User: The target is a carboxylesterase type B domain-containing protein from Enterobacteriaceae.

Target sequence: MRAIPAEAFWSLTAPLNTGPAPIAGDAVLPQPMLETFFAGRQHPIPVMIGSNSDEASVMAVFGIDIAGQIQKLRRERRLGLGLIKLLYPGVKGDEALGREVCRDMAFTTLGYVVMQAQQCVGQPCWRYWFDYVAEAEHDAYPHGAWHGNEVPYVFDNLRLTDPVRQYASEADLAFAAQVADYWTQFARLASGEQTLSGAVRWPACLRGRDRLLRIGLHKRAGFKVENRFMRARLALFRRVMKHHVTLD

Starting minibinder sequence: MRLTFRLKRKRKGKEEELLYEIDFFSDPVFIYEEYKEVFKELTPEELKEAEKQLNEAFYDFFFGKS

Co-folded model of the target and the binder:
Amino acid sequence: MRAIPAEAFWSLTAPLNTGPAPIAGDAVLPQPMLETFFAGRQHPIPVMIGSNSDEASVMAVFGIDIAGQIQKLRRERRLGLGLIKLLYPGVKGDEALGREVCRDMAFTTLGYVVMQAQQCVGQPCWRYWFDYVAEAEHDAYPHGAWHGNEVPYVFDNLRLTDPVRQYASEADLAFAAQVADYWTQFARLASGEQTLSGAVRWPACLRGRDRLLRIGLHKRAGFKVENRFMRARLALFRRVMKHHVTLD
Amino acid sequence: MRLTFRLKRKRKGKEEELLYEIDFFSDPVFIYEEYKEVFKELTPEELKEAEKQLNEAFYDFFFGKS
């Protein structure tokens, strides 16, 4: 969860506890964030939101068998799996397909949902997709940027972050400075500003614009603004997510 | 996205139920480290049951029942 407005971010993190005890925060938390965005009731302020290229990495922490999810889908909903495969051309094998589908359904789609909600209330949204891995970490992380990988770049504190501080290259540090510059500009955002400056210009999503900044390109340094990033699959997943949230 | 699972634990013959909830859209710093600590406290049987329920809840949320 990377793009909650500052006020909402602190209120969501302070009372949350997913430990072994009953979740005390649930009784006092505001309406779930997704329902708020689908209803257009979010506080009308600028938002920056994104996710990482290998968010599926977090699923193993919770014991989610990614390939098993696809195998169950094949047994129980073969036609649905066929539709999903059309949205993922060239992706071979249950593990690879599962990683990408889980990443997109659980994480990438949130940015798309927030982008559309912000447009409905006339507020800018800066979307990103983080796909950088430190030079020394490439072999260890073949699938891309893991869950949480972006944090030391956004705060420009690789030098203080274990274990990457032990092997961060000058290129890694330079890239982190470029990444953090966008967040600094967002934090100092002037009223009415719709574009962040940096390695490339990063325009907000306003007035139906569907744009996203790729931060990192295939695990290496680079920045590219992309139009309609994964739109077909994200539009489908948004409809599924909206249906689930509003019916429950 | 919120997924829940429930574990039943016996202590001195009494059955106790523990509820856990995972919110994938919450604080990213929280999820990885804090959840590892919770899983360390589970018995092998409890862990197997938690994973079973999480896999079922994940499937139902995304690929769902009509």

All structures and binding changes here are a computational model's predictions, not measurements.

What does the swap Y59A do to the binder?

Expert: Predicted binding is weaker. Binder Y59, on the second helix, lies against target K72, L73 and E76, and hydrogen-bonds to E76 and, through its backbone, to Q69. With alanine, the model cannot place the binder reliably. A methyl group probably covers too little of this target helix, so the starting design remains the running best.

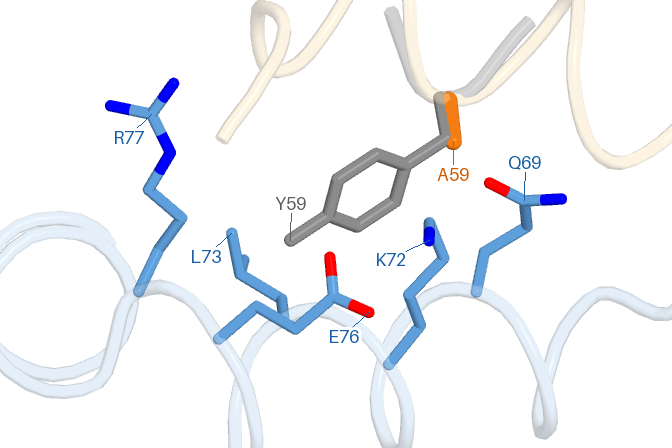
Y59A near target Q69, K72, L73, E76 and R77, with the old side chain gray, the new one orange and target residues blue. Throughout, dashed lines are the polar contacts of just the one model drawn; a bond that most other predictions lack is treated as absent in the text.

User: What about F25L together with F61Y?

Expert: Predicted binding is about the same. In a binder loop, F25 touches target L34, A106 and L110, whereas L25 meets target F107 in a shifted pose. On the binder's second helix, Y61 rests against target H244 just as F61 does. Both swaps preserve the general character of their side chains, which may explain the tolerance, though their effects could also cancel. Neither is kept.

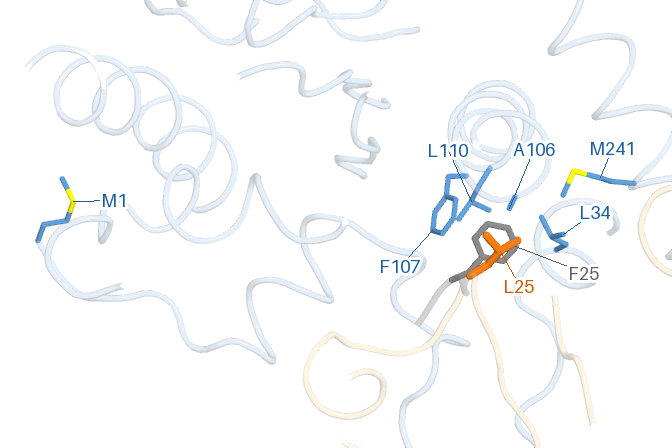
F25L with target L34, A106, F107 and L110.

User: How does the F58T mutant fare?

Expert: It is a far better predicted binder and becomes the running best. Binder F58, on the second helix, contacts target M59, I64, Q69 and C102, and the smaller threonine retains only I64 and Q69. However, the pose shifts: binder M1 now reaches target M59 and A106, and binder F24 reaches target V58. The bulky ring may have been keeping the rest of the binder from settling, so a residue with many contacts is not necessarily the best fit.

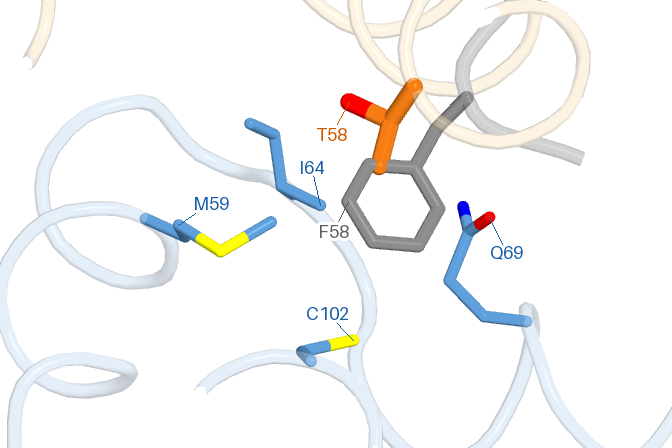
F58T with target M59, I64, Q69 and C102.

User: What happens when S26E is added?

Expert: Predicted binding is weaker than for the running best, so the swap is dropped. Neither serine nor glutamate at this binder loop position holds a steady contact with the target. The pose moves, and binder Y35 loses target V61 while binder F63 no longer nestles against target R77. The cost appears indirect, and the contacts do not show why the binder moves.

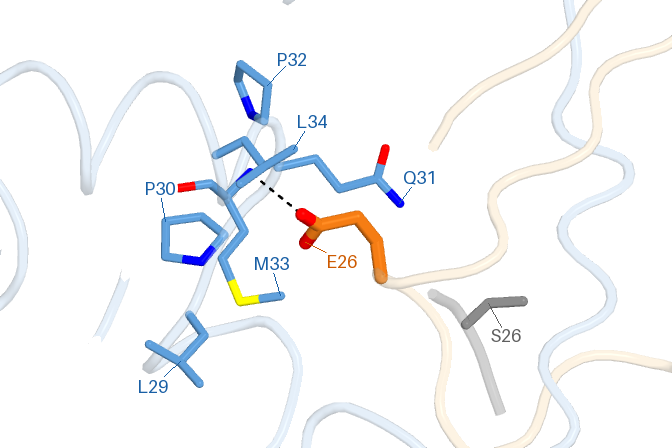
S26E near target L29, Q31, M33 and L34, with the old binder laid onto the new pose.

User: And F25W?

Expert: This mutant is a better predicted binder and takes over as the running best. Binder F25 sits against target A106, F107 and L110. Tryptophan keeps F107 and L110, extends to M33 and L34, and hydrogen-bonds to the backbone of A106, although binder M1 loses target M59 as the pose adjusts. The indole probably suits this patch because it covers more hydrophobic surface and brings an NH donor that phenylalanine and leucine lack.

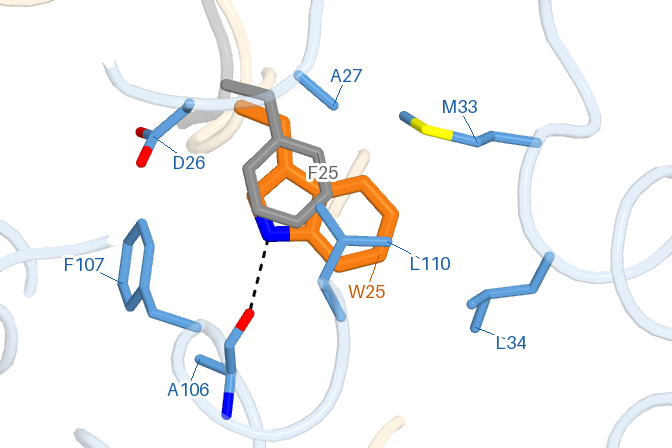
F25W with target M33, L34, A106, F107 and L110.

User: What comes of pairing E41S with G64N?

Expert: Predicted binding is far weaker, with no dependable placement of the binder, and both swaps are discarded. Binder E41, on the first helix, has no lasting target contact. Binder G64, just past the second helix, hydrogen-bonds through its backbone to target R77. Glycine may allow a turn that asparagine makes less easily, but serine could also destabilize the first helix, and this mutant cannot separate the two.

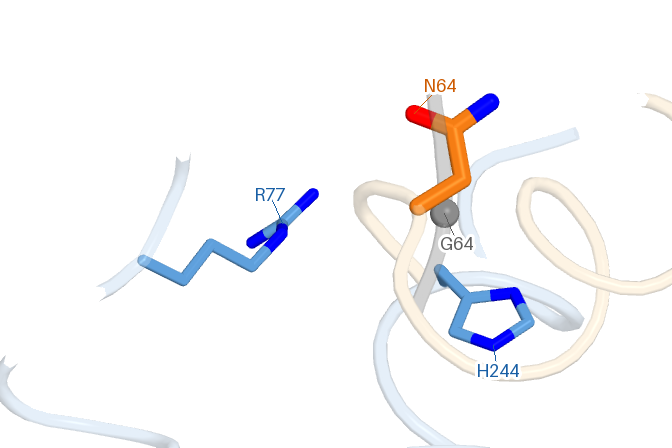
G64N near target R77 and H244, with the mutant laid onto the earlier design's pose.

User: What does Y59E do?

Expert: It gives a far poorer predicted binder, whose position on the target is uncertain. In the running best, binder Y59 lies along target K72, L73 and E76, with a backbone hydrogen bond to Q69. Glutamate might pair with K72, but it removes the ring and brings negative charge near E76. Taken with the alanine result, this suggests the site needs a broad, uncharged surface, and tyrosine stays.

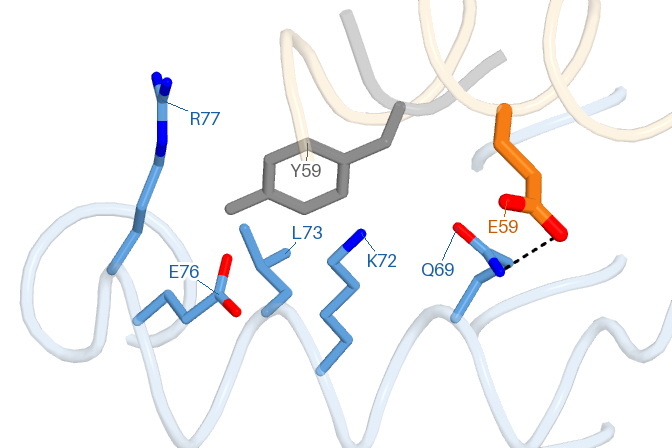
Y59E with target Q69, K72, L73, E76 and R77.

User: How about N55Y?

Expert: Predicted binding becomes far weaker, so the running best is unchanged. Binder N55, on the second helix, hydrogen-bonds to target Q69 and to the backbone of target G63 and D65, while touching I64. The tyrosine mutant yields no trustworthy complex. A large ring probably cannot fit where a compact polar group sits so close to the target's main chain.

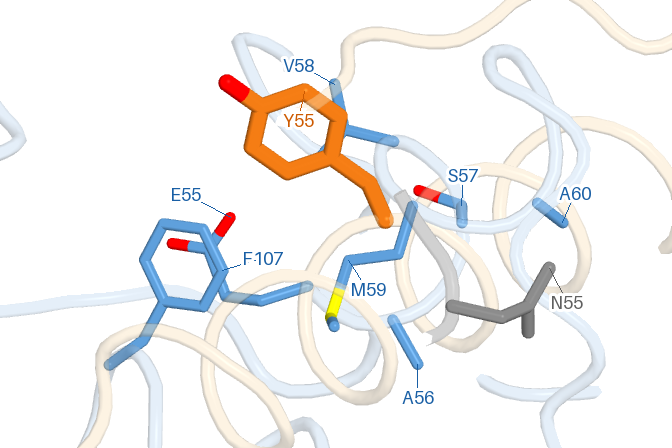
N55Y with target V58, M59, A60 and F107, the mutant laid onto the earlier design's pose.

User: What if S26E and N55S are made together?

Expert: Predicted binding is stronger, and both swaps enter the running best. Binder S55 keeps the hydrogen bond to the backbone of target D65 and its own backbone bond to Q69, but gives up asparagine's other contacts. Binder E26 only grazes target D26 and H147. In the shifted pose, binder L54 gains target I64 and binder T58 gains target M59, while binder F61 loses target M241.

A smaller side chain at binder position 55 may let the helix sit closer. Still, N55S is not tested alone, and S26E alone weakens predicted binding in an earlier design, so the credit belongs to the pair.

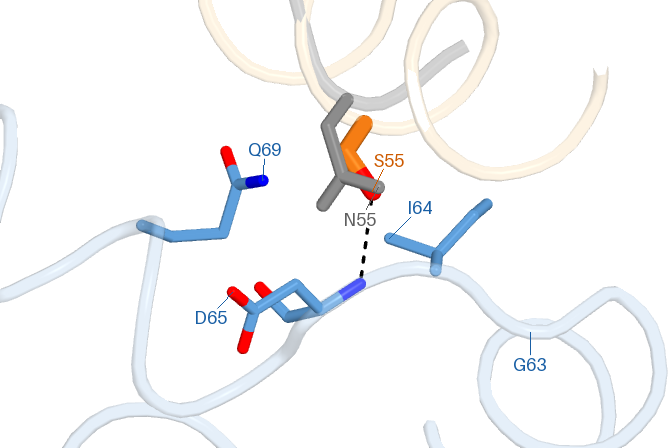
N55S with target G63, I64, D65 and Q69.

User: What is the effect of F63L?

Expert: The mutant is a far poorer predicted binder and is not kept. At the end of the binder's second helix, F63 fits among target L73, R77, I84 and M105, and its backbone hydrogen-bonds to R77. With leucine, the model finds no convincing arrangement. Hydrophobicity alone seems insufficient here, perhaps because the site needs the reach and flat face of a ring.

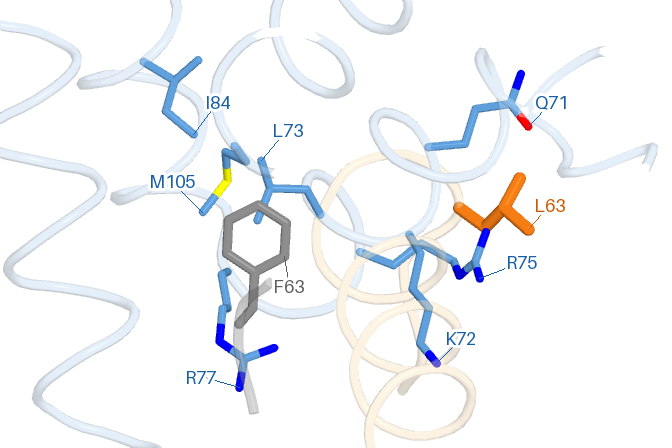
F63L with target L73, R77, I84 and M105, the mutant laid onto the earlier design's pose.

User: And the swap Y35F?

Expert: Predicted binding is far weaker, and tyrosine is retained. Binder Y35, on the first helix, leans on target V61 and F62, whereas the phenylalanine mutant cannot be placed with confidence. Only a hydroxyl is removed, and it makes no predicted hydrogen bond to the target, so the contacts do not explain a loss this large.

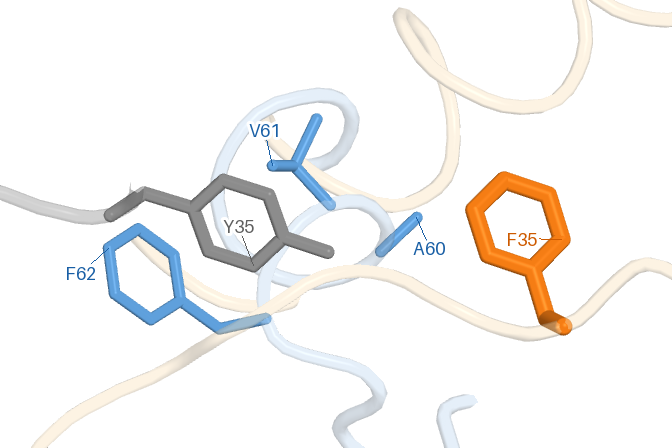
Y35F with target A60, V61 and F62, the mutant laid onto the earlier design's pose.

User: How does W25I combined with D27G turn out?

Expert: It is a far poorer predicted binder, with an unresolved binding position, so neither swap carries forward. Binder W25 spans target L29, M33, L34, F107 and L110 and hydrogen-bonds to the backbone of A106, while binder D27 merely brushes target D26. Isoleucine offers less surface and no side-chain donor, and glycine may loosen the loop. Either could contribute, especially as leucine at binder position 25 is tolerated in an earlier double mutant.

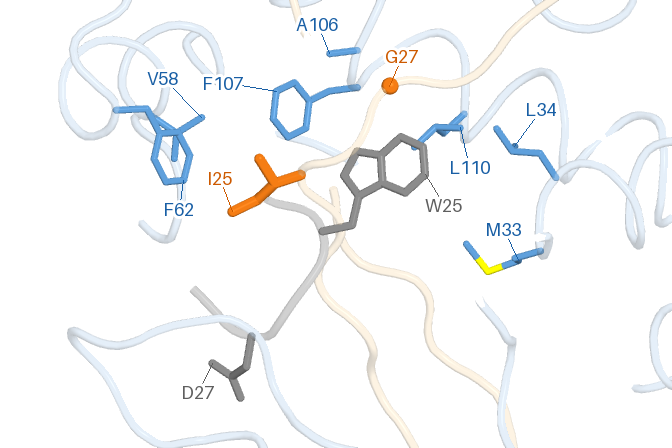
W25I and D27G with target M33, L34, A106, F107 and L110.

User: What does E26Q change?

Expert: Predicted binding is essentially unchanged, and the running best keeps E26. That glutamate makes only glancing contact with target D26 and H147. Glutamine still skims H147, and binder F24 picks up target M59. The negative charge at this peripheral loop position seems to matter little.

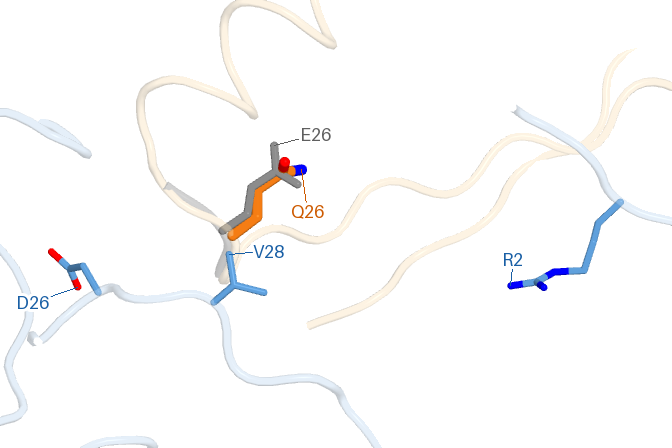
E26Q with target R2, D26 and V28.

User: What about F24R?

Expert: Predicted binding is far weaker, and the swap is rejected. Binder F24 reaches from its loop to target V58, F62 and I64, all of them hydrophobic. With arginine, no reliable complex emerges. The likely problem is placing a charge in a greasy patch that offers it no partner, while also losing the ring that fills it.

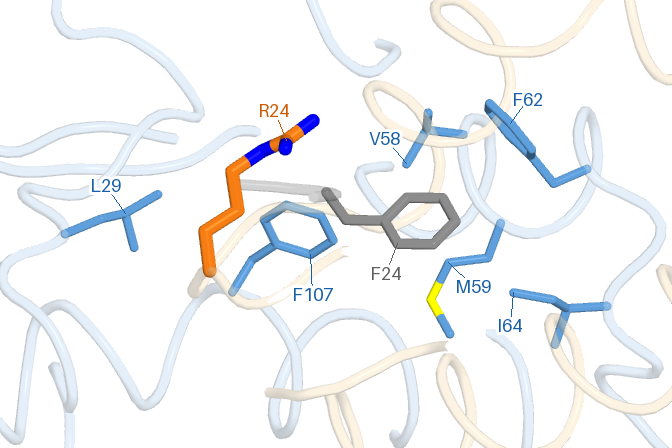
F24R with target V58, M59, F62 and I64, the mutant laid onto the earlier design's pose.

User: How do D27Q and F63L do together?

Expert: They make a far poorer predicted binder that the model cannot position securely, and both are dropped. Binder D27 has only a faint contact with target D26, whereas binder F63 engages target L73, R77, I84 and M105. F63L alone already causes a large predicted loss, so it could account for this result. Glutamine does not rescue it, and its own effect is unknown.

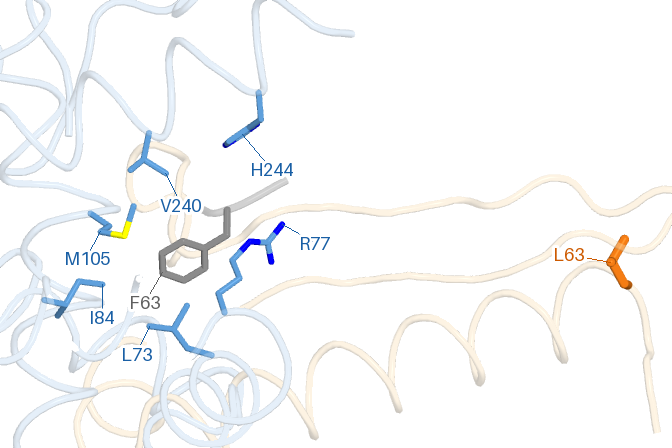
F63L with target L73, R77, I84 and M105, the mutant laid onto the earlier design's pose.

User: What happens with Y35Q plus S55R?

Expert: Predicted binding is far weaker, with no clear placement, and the running best stands. Glutamine removes the binder ring that meets target V61 and F62. Arginine puts a long, charged chain where binder S55 hydrogen-bonds to target D65 and Q69, and may crowd that spot as tyrosine seems to. Both positions are sensitive in single mutants, so neither swap can be singled out.

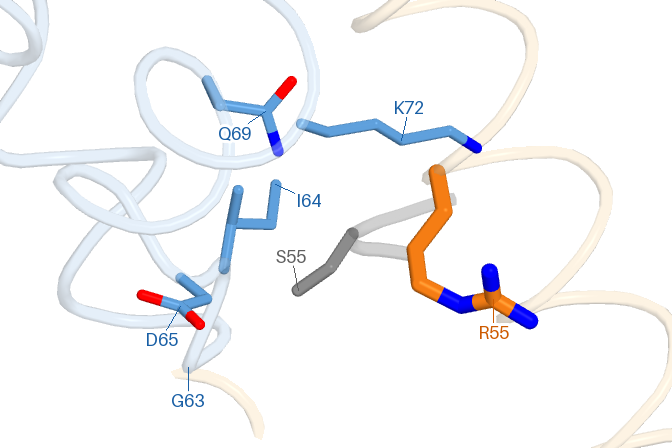
S55R with target G63, I64, D65, Q69 and K72, the mutant laid onto the earlier design's pose.

User: And F61Y by itself?

Expert: Predicted binding stays about level, so F61 remains. Binder F61 touches target L34 and hydrogen-bonds through its backbone to target H244. Tyrosine loses the L34 contact but preserves that bond, which does not involve the side chain. The added hydroxyl finds no target partner and appears to bring no benefit.

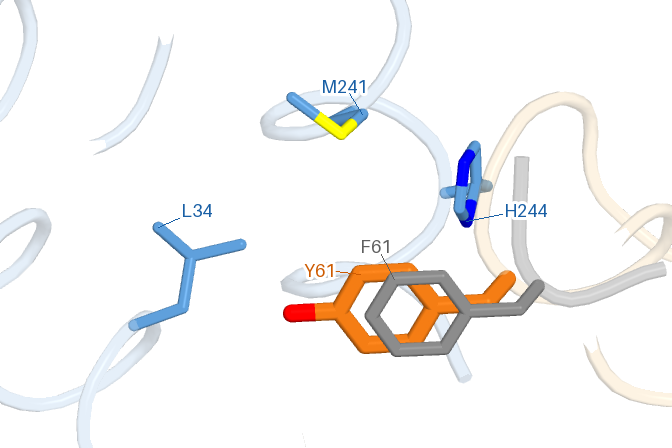
F61Y with target L34, M241 and H244.

User: Which design is best overall, and what does this target want from a binder?

Expert: The best design carries F25W, S26E, N55S and F58T. It is a far better predicted binder than the starting design, and its interface is modelled with confidence.

Final sequence: MRLTFRLKRKRKGKEEELLYEIDFWEDPVFIYEEYKEVFKELTPEELKEAEKQLSEATYDFFFGKS

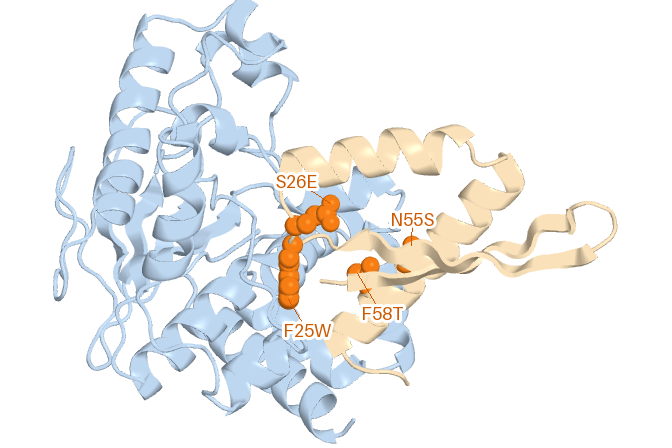
The whole final complex, with the target pale blue, the binder pale orange and side chains that differ from the start shown as orange spheres.

The predictions favor aromatic side chains on the target's hydrophobic patches. Binder F24 covers target V58, F62 and I64, and binder Y35 meets target V61 and F62. Binder W25 fills the patch around target L34, F107 and L110 while bonding to the A106 backbone. Binder Y59 lies along target K72 and L73, and binder F63 sits among target L73, R77, I84 and M105. Binder I22, P28, I31, Y32, F39 and F62 also contribute contacts, though no swap tests them.

Where the second helix passes target I64, D65 and Q69, the predictions favor compact side chains: threonine at binder position 58 and a small hydrogen-bonding residue at 55. Binder position 61 accepts either phenylalanine or tyrosine, and 26 either glutamate or glutamine. Binder G64 is worth keeping, although the evidence comes from a double mutant.

The predictions argue against bulk at binder positions 55 and 58, charge in place of the rings at 24 and 59, and trimming the side chains at 59 and 63. Even a conservative swap needs checking, since both Y35F and F63L make predicted binding far weaker.